Editing an antibody against a yeast Bola-like protein

The target is a Bola-like protein from Saccharomycetales: MWKIAIRRYTTLGLDPAEKHIYDKLQKALDPKSLFVKDVSGGCGSMYAINIESKAFNGINVVKQHRLVNSILKDEISKWHGLQLVTKPVKD

The starting antibody Fv, numbered sequentially along each chain: VH: QVQLLESGGKLVKPGGSLRLSCAASGFTFSSYRMIWIRQAPGKGLEWISYINANGSFKIYADSLMGRFTISRDNAKNSLYLQMNSLRTEDTAVYYCARGNGGGGGGRNPWMGLDHWGQGTLVTVSS VL: DIVMTQSPLSLPVTPGEPASISCRSSQSLAPNEGFNFLEWYLQKPGQSPQLLIYLASNRASGVPDRFSGSGSGTDFTLKISRVEAEDAGVYYCMQSLQRPYTFGGGTKVEIK

Predicted complex (target, then binder):
């Protein structure tokens, strides 16, 4: 129940910019769970992202963040801030 | 100083239509998400609709799908709610509210609905 | 939609005494560590709502320090350390995790 709810944390209610980020991470990392929210004052320049993926298994947090940053390099270069949580998938 | 002022609320017969306006001043209106919220007499707050900063994305409460349309005119610093096929249960005070994130430089993330208008009363009655 | 449940529905309070209001969500509002997407609003009699607390625990500008928010996940509390007459009104919690944003049913604080 909780895994399905977390993994299905829905794209419903995402604006086009949030959906763009969501879709890009979905395709690149096939996450078990993914959360994307624009937390700026409306300018679209600060995001909170929480992502759980098997792509993070076996690598440390620094490398996990580097992987996400590489996927979103063009987007992040234009942002004022990013709050990023990455989690490997446990068995 | 941030100000939001709703207008256009009045008495309307069931089945009628009405357009509400929200005039914004004291901030860069085109940079902010805007929300309509209503409150029936003696009742709680009900989220109605959301529009993003450039107006390209809109969401409505399920119970209102198809009857209400949110829009904005960023050149006029104005937010609108077109209400059609009005019912007696649409009687409420209608508020516009600004959705704000943190201050510049990303120090504070989302800060809720930080400014609300005074509300405009819509009464739907025969 | 995320369902928000407040308790109590009504809270009579003697001036100078503490007050505590509970808000529960049907699912976690904490997708990131350090963020709980929950806000508190106060609607004083005859006024529009005003923001008190954002992200569960941060006071909005100009809000007195007698107001504090706490909690995480699905359980949240608004506390008023010493209720004053001007604190009378209806308090609402709102989740801001996902659109549509949804409100709790409200808690009416009455000064007695």
């Amino acid at each position: 129940m909780w895994k399905i709810a977390i993994r299905r944390y829905t794209t419903l209610g995402l604006d086009p910019a949030e959906k763009h980020i969501y879709d890009k991470l979905q395709k690149a990392l096939d996450p078990k769970s993914l959360f994307v929210k624009d937390v700026s004052g409306g300018c679209g320049s600060m995001y909170a992202i929480n992502i759980e993926s098997k792509a993070f298994n076996g690598i440390n947090v620094v490398k996990q963040h580097r992987l996400v940053n590489s996927i979103l390099k063009d987007e992040i270069s234009k942002w004022h801030g990013l709050q990023l949580v990455t989690k490997p998938v446990k068995d | 100083q941030v100000q939001l002022l709703e207008s256009g609320g009045k008495l309307v017969k069931p089945g009628g239509s009405l357009r509400l306006s929200c005039a914004a001043s004291g901030f860069t209106f085109s940079s902010y998400r805007m929300i309509w919220i209503r409150q029936a007499p003696g009742k709680g707050l009900e989220w109605i609709s959301y529009i993003n900063a450039n107006g390209s994305f809109k969401i409505y409460a399920d119970s209102l799908m198809g009857r209400f349309t949110i829009s904005r005119d960023n050149a006029k610093n104005s937010l609108y709610l077109q209400m059609n096929s009005l019912r007696t249960e649409d009687t409420a005070v209608y508020y516009c509210a600004r959705g704000n994130g943190g201050g510049g430089g990303g120090r504070n993330p989302w800060m809720g609905l930080d400014h609300w208008g005074q509300g405009t009363l819509v009464t739907v009655s025969s | 939609d995320i369902v928000m449940t407040q308790s109590p529905l009504s809270l009579p309070v003697t001036p100078g005494e503490p007050a505590s209001i509970s808000c529960r969500s049907s699912q976690s509002l904490a997708p990131n560590e350090g963020f709980n997407f929950l806000e508190w609003y106060l609607q004083k009699p005859g006024q529009s709502p005003q923001l008190l607390i954002y992200l569960a625990s941060n006071r909005a500008s100009g809000v007195p320090d007698r107001f504090s928010g706490s909690g995480s996940g699905t359980d949240f509390t608004l506390k008023i350390s010493r209720v004053e007459a001007e604190d009378a009104g209806v308090y609402y919690c709102m989740q801001s995790l996902q659109r549509p944003y949804t409100f709790g049913g409200g808690t009416k604080v009455e000064i007695k």

All structures here are computed models, and the binding outcomes are predictions drawn from them, not measurements.

Problem: With the starting design as the reference, what does VH Tyr32→Arg/VH Gly106→Tyr do, in CDR-H1 and CDR-H3?

Solution: It is predicted to diminish binding. Neither design settles into a reliable pose on the target, so contacts cannot explain the difference. The reference stays until a variant outperforms it.

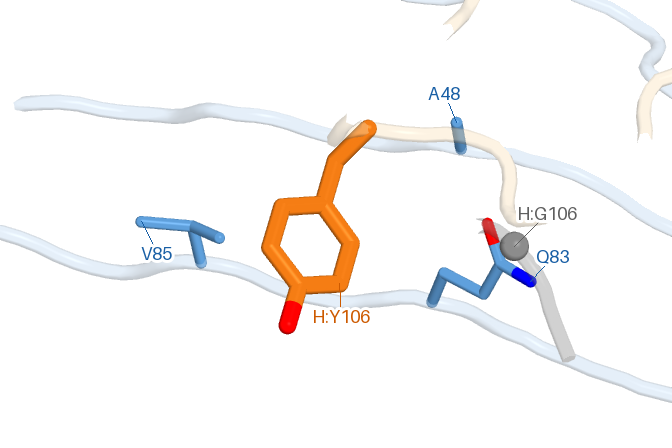
VH Gly106→Tyr near target Ala48, Gln83 and Val85, with the old binder overlaid on the new pose (old side chain gray, new orange, target residues blue). Throughout, dashed lines are the polar contacts of just the one model drawn; some don't hold up in repeat predictions, and the text doesn't count them.

Problem: What about VH Gly106→Phe/VL Asn32→Ser/VL Gln98→Arg, spread across CDR-H3, CDR-L1 and CDR-L3?

Solution: Predicted binding is reduced. The pose remains uncertain, and the effect of the added aromatic ring cannot be separated from the VL edits.

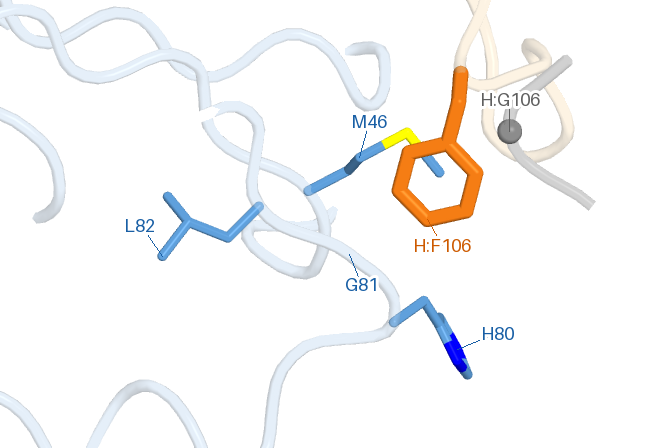
VH Gly106→Phe near target Met46, His80 and Leu82, with the old binder overlaid on the new pose.

Problem: How does VH Phe57→Tyr/VH Gly105→Pro/VL Tyr101→Leu fare, in CDR-H2, CDR-H3 and CDR-L3?

Solution: The calculation disfavors it. Proline restricts a backbone that glycine leaves flexible, but three edits and no dependable pose leave the cause open.

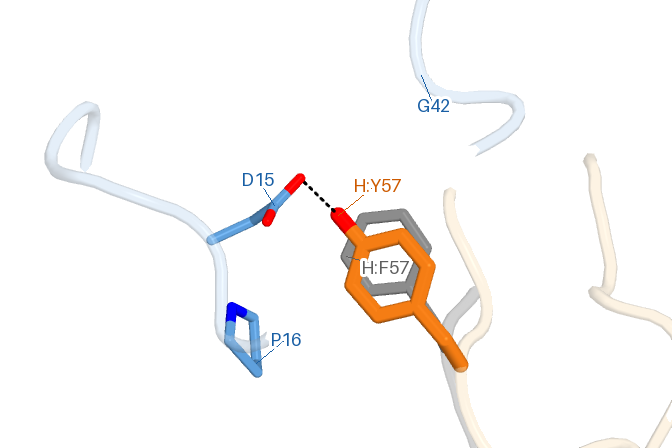
VH Phe57→Tyr near target Asp15, Pro16 and Gly42, with the old binder overlaid on the new pose.

Problem: What happens with VL Tyr101→Arg alone?

Solution: The edit is predicted to be harmful. It trades a CDR-L3 ring for a positive charge, and the binder's placement stays unresolved.

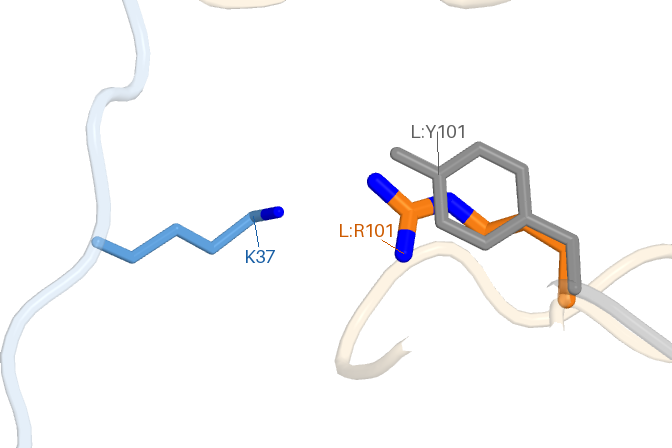
VL Tyr101→Arg beside target Lys37.

Problem: What does VH Gly106→Ile do by itself?

Solution: It is predicted to be deleterious, again without a trustworthy pose. Tyrosine, phenylalanine and isoleucine have all appeared here in disfavored variants, hinting that the loop needs glycine's small size or flexibility. Only isoleucine is tested alone.

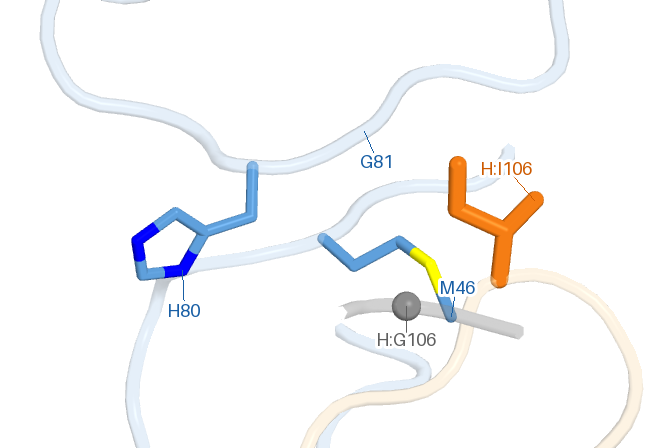
VH Gly106→Ile near target Met46, His80 and Gly81.

Problem: How does VL Phe35→Met/VL Ser96→Ala compare, in CDR-L1 and CDR-L3?

Solution: Predicted binding is reduced. A ring and a hydroxyl disappear together, and the models are too uncertain to show which matters.

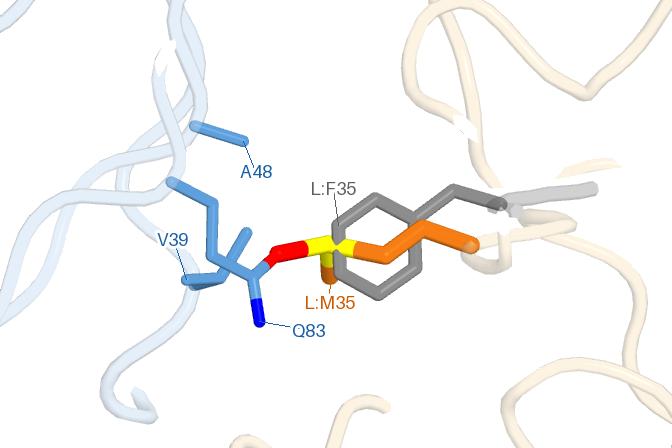
VL Phe35→Met near target Val39, Ala48 and Gln83.

Problem: What is the effect of VL Asn32→Ser on its own?

Solution: It is disfavored by the calculation. Shortening this polar CDR-L1 side chain leaves the pose unsettled, with no reliable contacts to interpret.

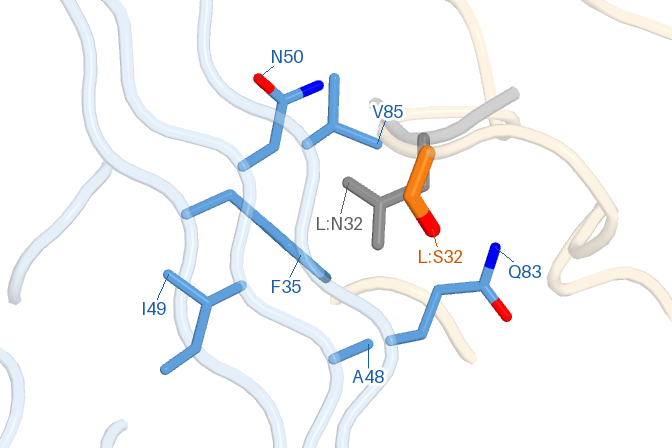
VL Asn32→Ser near target Phe35, Ala48, Gln83 and Val85.

Problem: What does VH Asn100→Gly, near the start of CDR-H3, do?

Solution: It is predicted to boost binding greatly, and the variant becomes the reference. A well-defined pose appears, yet VH Gly100 only grazes target Gly41. The benefit is probably indirect: removing the side chain may make room for the target's glycine-rich loop or let CDR-H3 adopt a better shape.

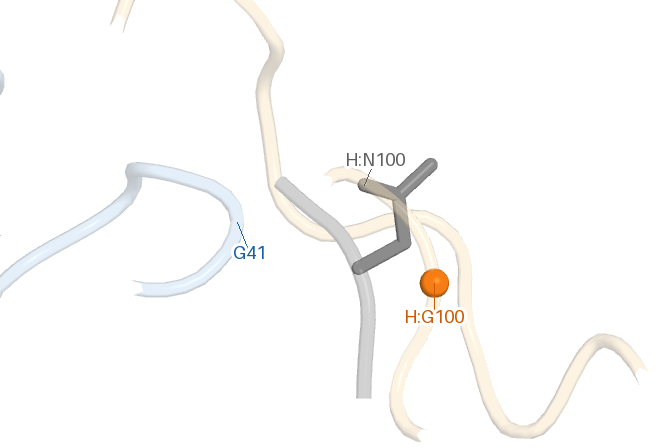
VH Asn100→Gly beside target Gly41.

Problem: What follows from VH Arg33→Val/VH Ser56→Asp, in CDR-H1 and CDR-H2?

Solution: The pair is predicted to be harmful. VH Arg33 forms a salt bridge with target Asp38, hydrogen-bonds to the backbone of target Ser40 and rests against Gly42, whereas valine merely brushes Gly41 and Gly42. A backbone hydrogen bond between VH Asn108 and target Gly41 also goes. Neither residue at VH 56 makes steady contact. The lost polar bonds may contribute, but neither edit is isolated.

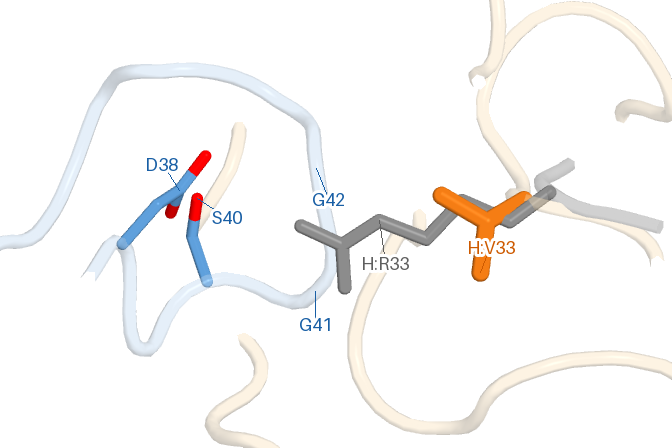
VH Arg33→Val with target Asp38, Ser40, Gly41 and Gly42.

Problem: How does VH Arg107→Pro/VL Asn32→Ser/VL Phe37→Leu fare, in CDR-H3 and CDR-L1?

Solution: Predicted binding is sharply reduced, and the pose becomes unreliable. In the reference, VH Arg107 lies against target His80, VL Asn32 hydrogen-bonds to the backbone of target Gln83, and VL Phe37 covers target Lys37 and Val39. Disturbing all three may remove too much support.

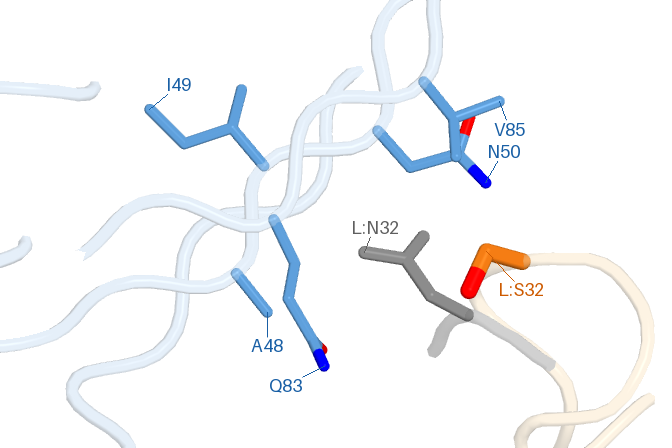
VL Asn32→Ser near target Ala48, Asn50, Gln83 and Val85.

Problem: What about VL Phe35→Tyr/VL Arg99→Ser, in CDR-L1 and CDR-L3?

Solution: It is predicted to be strongly deleterious, leaving no dependable pose. VL Phe35 normally presses against target Val39 and Gln83. VL Arg99 pairs with the negative charges of target Asp15 and Glu18 and hydrogen-bonds to the backbone of Gly13. Serine lacks that reach and charge, though the tyrosine hydroxyl could also interfere.

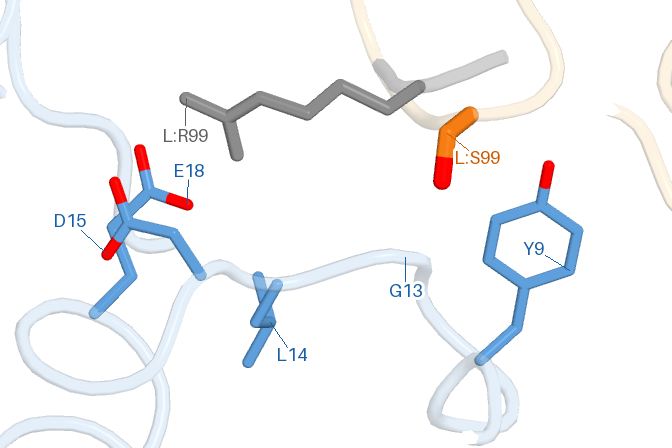
VL Arg99→Ser near target Gly13, Asp15 and Glu18.

Problem: What happens with VH Phe57→His/VH Trp110→Val/VL Phe37→Asp, in CDR-H2, CDR-H3 and CDR-L1?

Solution: The calculation strongly disfavors it, and the pose is lost. In the reference, VH Phe57 sits on target Leu14, Asp15 and Pro16, VH Trp110 shares a backbone hydrogen bond with target Val39, and VL Phe37 meets target Lys37 and Val39. Smaller or more polar replacements plausibly fit these surfaces less well, even though aspartate could in principle pair with the lysine.

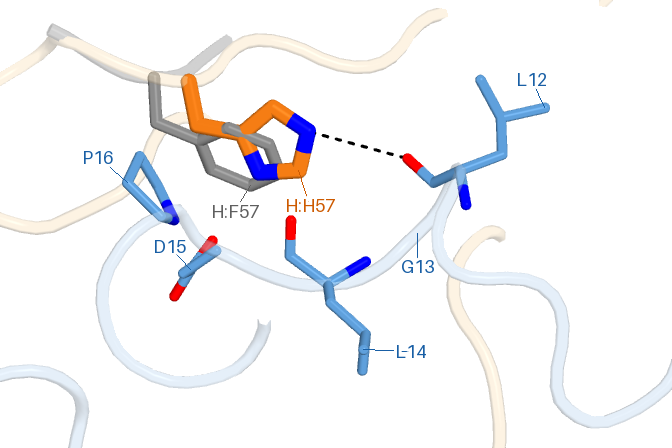
VH Phe57→His near target Leu14, Asp15 and Pro16.

Problem: How does VL Phe35→Asn/VL Arg99→Tyr compare?

Solution: It is predicted to diminish binding greatly, with the placement again uncertain. Asparagine offers little nonpolar surface to target Val39, and tyrosine cannot form salt bridges with target Asp15 and Glu18. These two positions only ever change together, so their contributions remain entangled.

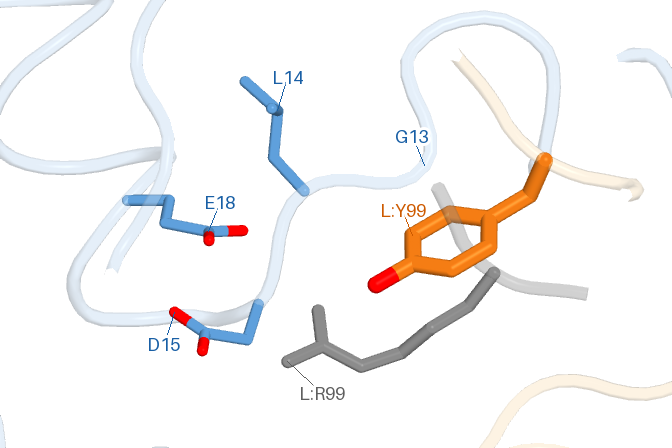
VL Arg99→Tyr near target Gly13, Asp15 and Glu18.

Problem: What does VH Arg33→Val/VH Pro109→Tyr/VL Asn32→His do, in CDR-H1, CDR-H3 and CDR-L1?

Solution: Predicted binding is greatly improved, and all three edits enter the reference. VH Pro109 only skims target Val39 to Gly41 and Met46, while tyrosine nestles against Val39 and Met46 and hydrogen-bonds to target Gln83. VL His32 keeps asparagine's bond to the Gln83 backbone and adds packing against target Phe35, Ala48, Ile49, Gln83 and Val85.

The two rings probably cover the target's strands more fully, although neither can be credited alone. VH Val33 again gives up the bonds to target Asp38 and Ser40, so these are dispensable in this combination.

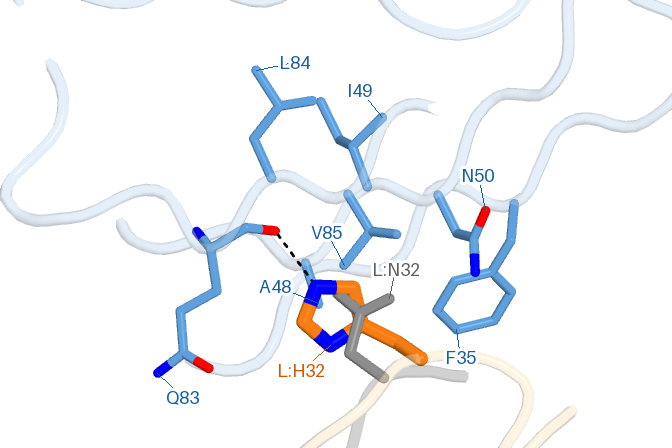
VL Asn32→His with target Phe35, Ala48, Ile49, Gln83 and Val85.

Problem: What is the effect of VL Glu33→Pro/VL Gly34→Thr, both in CDR-L1?

Solution: The pair is predicted to be beneficial and is carried forward. Proline leans on target Val85, as glutamate does. Threonine lightly touches target Gln83, where glycine has no steady contact, and VH Tyr109 loses its hydrogen bond to Gln83. These contacts hardly explain the gain, which may come from a stiffer loop.

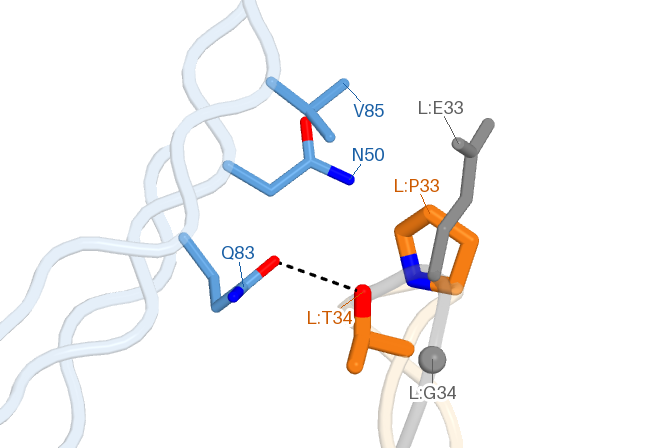
VL Glu33→Pro/VL Gly34→Thr near target Asn50, Gln83 and Val85.

Problem: What follows from VL His32→Ser/VL Phe37→Leu?

Solution: It is predicted to be harmful. VL His32 now spans target Phe35, Ala48, Ile49, Asn50, Gln83 and Val85, but serine reaches only Gln83, with which it hydrogen-bonds. VL Leu37 keeps target Lys37 and loses Phe35 and Val39. Other packing shifts, and new hydrogen bonds join VH Asn108 to target Gly41 and VL Tyr101 to target Lys37, apparently without offsetting the lost coverage.

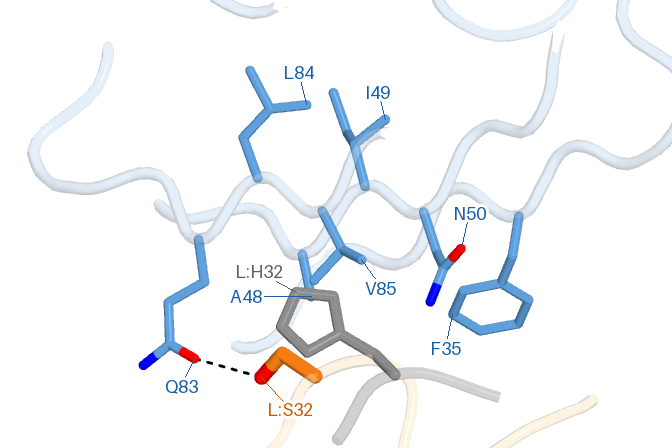
VL His32→Ser with target Phe35, Ala48, Asn50, Gln83 and Val85.

Problem: How does VH Phe57→Asn/VL Pro33→Leu/VL Gln98→Val fare, in CDR-H2, CDR-L1 and CDR-L3?

Solution: Predicted binding is much reduced. VH Asn57 retains target Asp15 and Pro16 but misses Leu14. VL Leu33 still meets target Val85, while VL Val98 loses a faint touch on target Leu12. VL Arg99 also drops its salt bridge to target Asp15. New contacts, a salt bridge from VH Asp62 to target Arg7 and packing of VL Thr34 on target Gln83, do not rescue the variant. A looser hold around target Leu14 and Asp15 is one plausible cause.

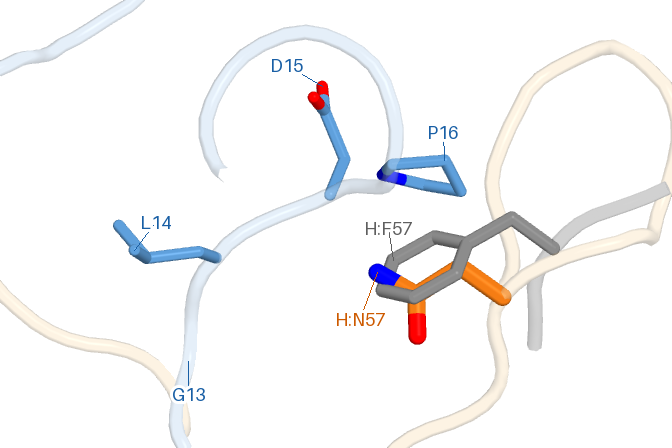
VH Phe57→Asn with target Leu14, Asp15 and Pro16.

Problem: What does VH Gly105→Ala/VL Phe37→Val do?

Solution: It is strongly disfavored by the calculation. VH Ala105 preserves the backbone hydrogen bond to target His80, but VL Val37 scarcely reaches target Lys37 and loses Phe35 and Val39. VL Pro31 gains target Ala48, while VL His32 slips off target Phe35, Ala48 and Ile49. The VL Phe37 ring may help seat the whole loop, though a cost from alanine is not excluded.

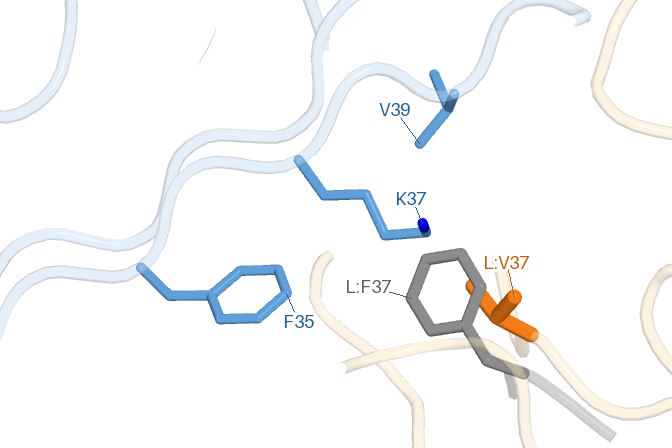
VL Phe37→Val with target Phe35, Lys37 and Val39.

The best design carries VH Arg33→Val/VH Asn100→Gly/VH Pro109→Tyr and VL Asn32→His/VL Glu33→Pro/VL Gly34→Thr. It has a confidently modeled interface and far better predicted binding than the start: VH: QVQLLESGGKLVKPGGSLRLSCAASGFTFSSYVMIWIRQAPGKGLEWISYINANGSFKIYADSLMGRFTISRDNAKNSLYLQMNSLRTEDTAVYYCARGGGGGGGGRNYWMGLDHWGQGTLVTVSS VL: DIVMTQSPLSLPVTPGEPASISCRSSQSLAPHPTFNFLEWYLQKPGQSPQLLIYLASNRASGVPDRFSGSGSGTDFTLKISRVEAEDAGVYYCMQSLQRPYTFGGGTKVEIK

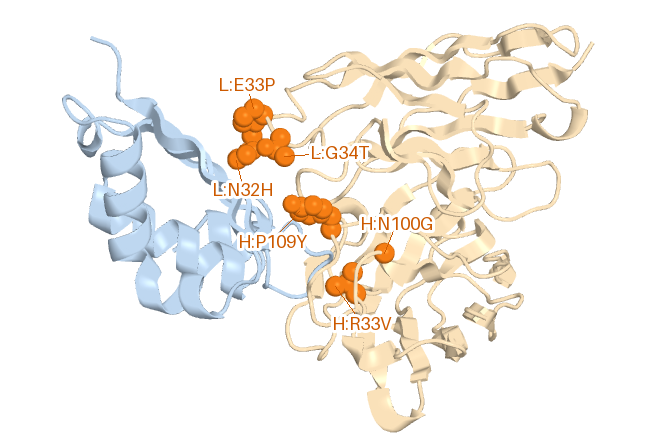
The final complex, target pale blue and binder pale orange, with side chains that differ from the start as orange spheres.

The predictions favor broad coverage of the target's strands by rings. VL His32 spans target Phe35, Ala48 to Asn50, Gln83 and Val85 while bonding to the Gln83 backbone. VL Phe35, VL Phe37 and VH Tyr109 converge on target Val39, and VL Pro33, followed by Thr34, rests on target Val85. Around target Gly13 to Glu18, the favored designs keep an aromatic residue at VH 57 for packing and arginine at VL 99 for the acidic side chains.

In CDR-H3, the predictions favor glycine at VH 100, the clearest gain from a single edit. The best design also keeps VH Gly105, Gly106 and Trp110, whose backbones bond to target His80, Ser45 and Val39, respectively, and VH Arg107 against His80. The backbones of VL Ser96 and Leu97 hold target Lys37.

The calculations argue against bulk at VH 106, against combinations that shrink VL 32, VL 37 or VH 57, and against replacing VL Phe35 and Arg99 together. Most of these preferences rest on grouped edits, so they are firmer for the combinations than for any one residue.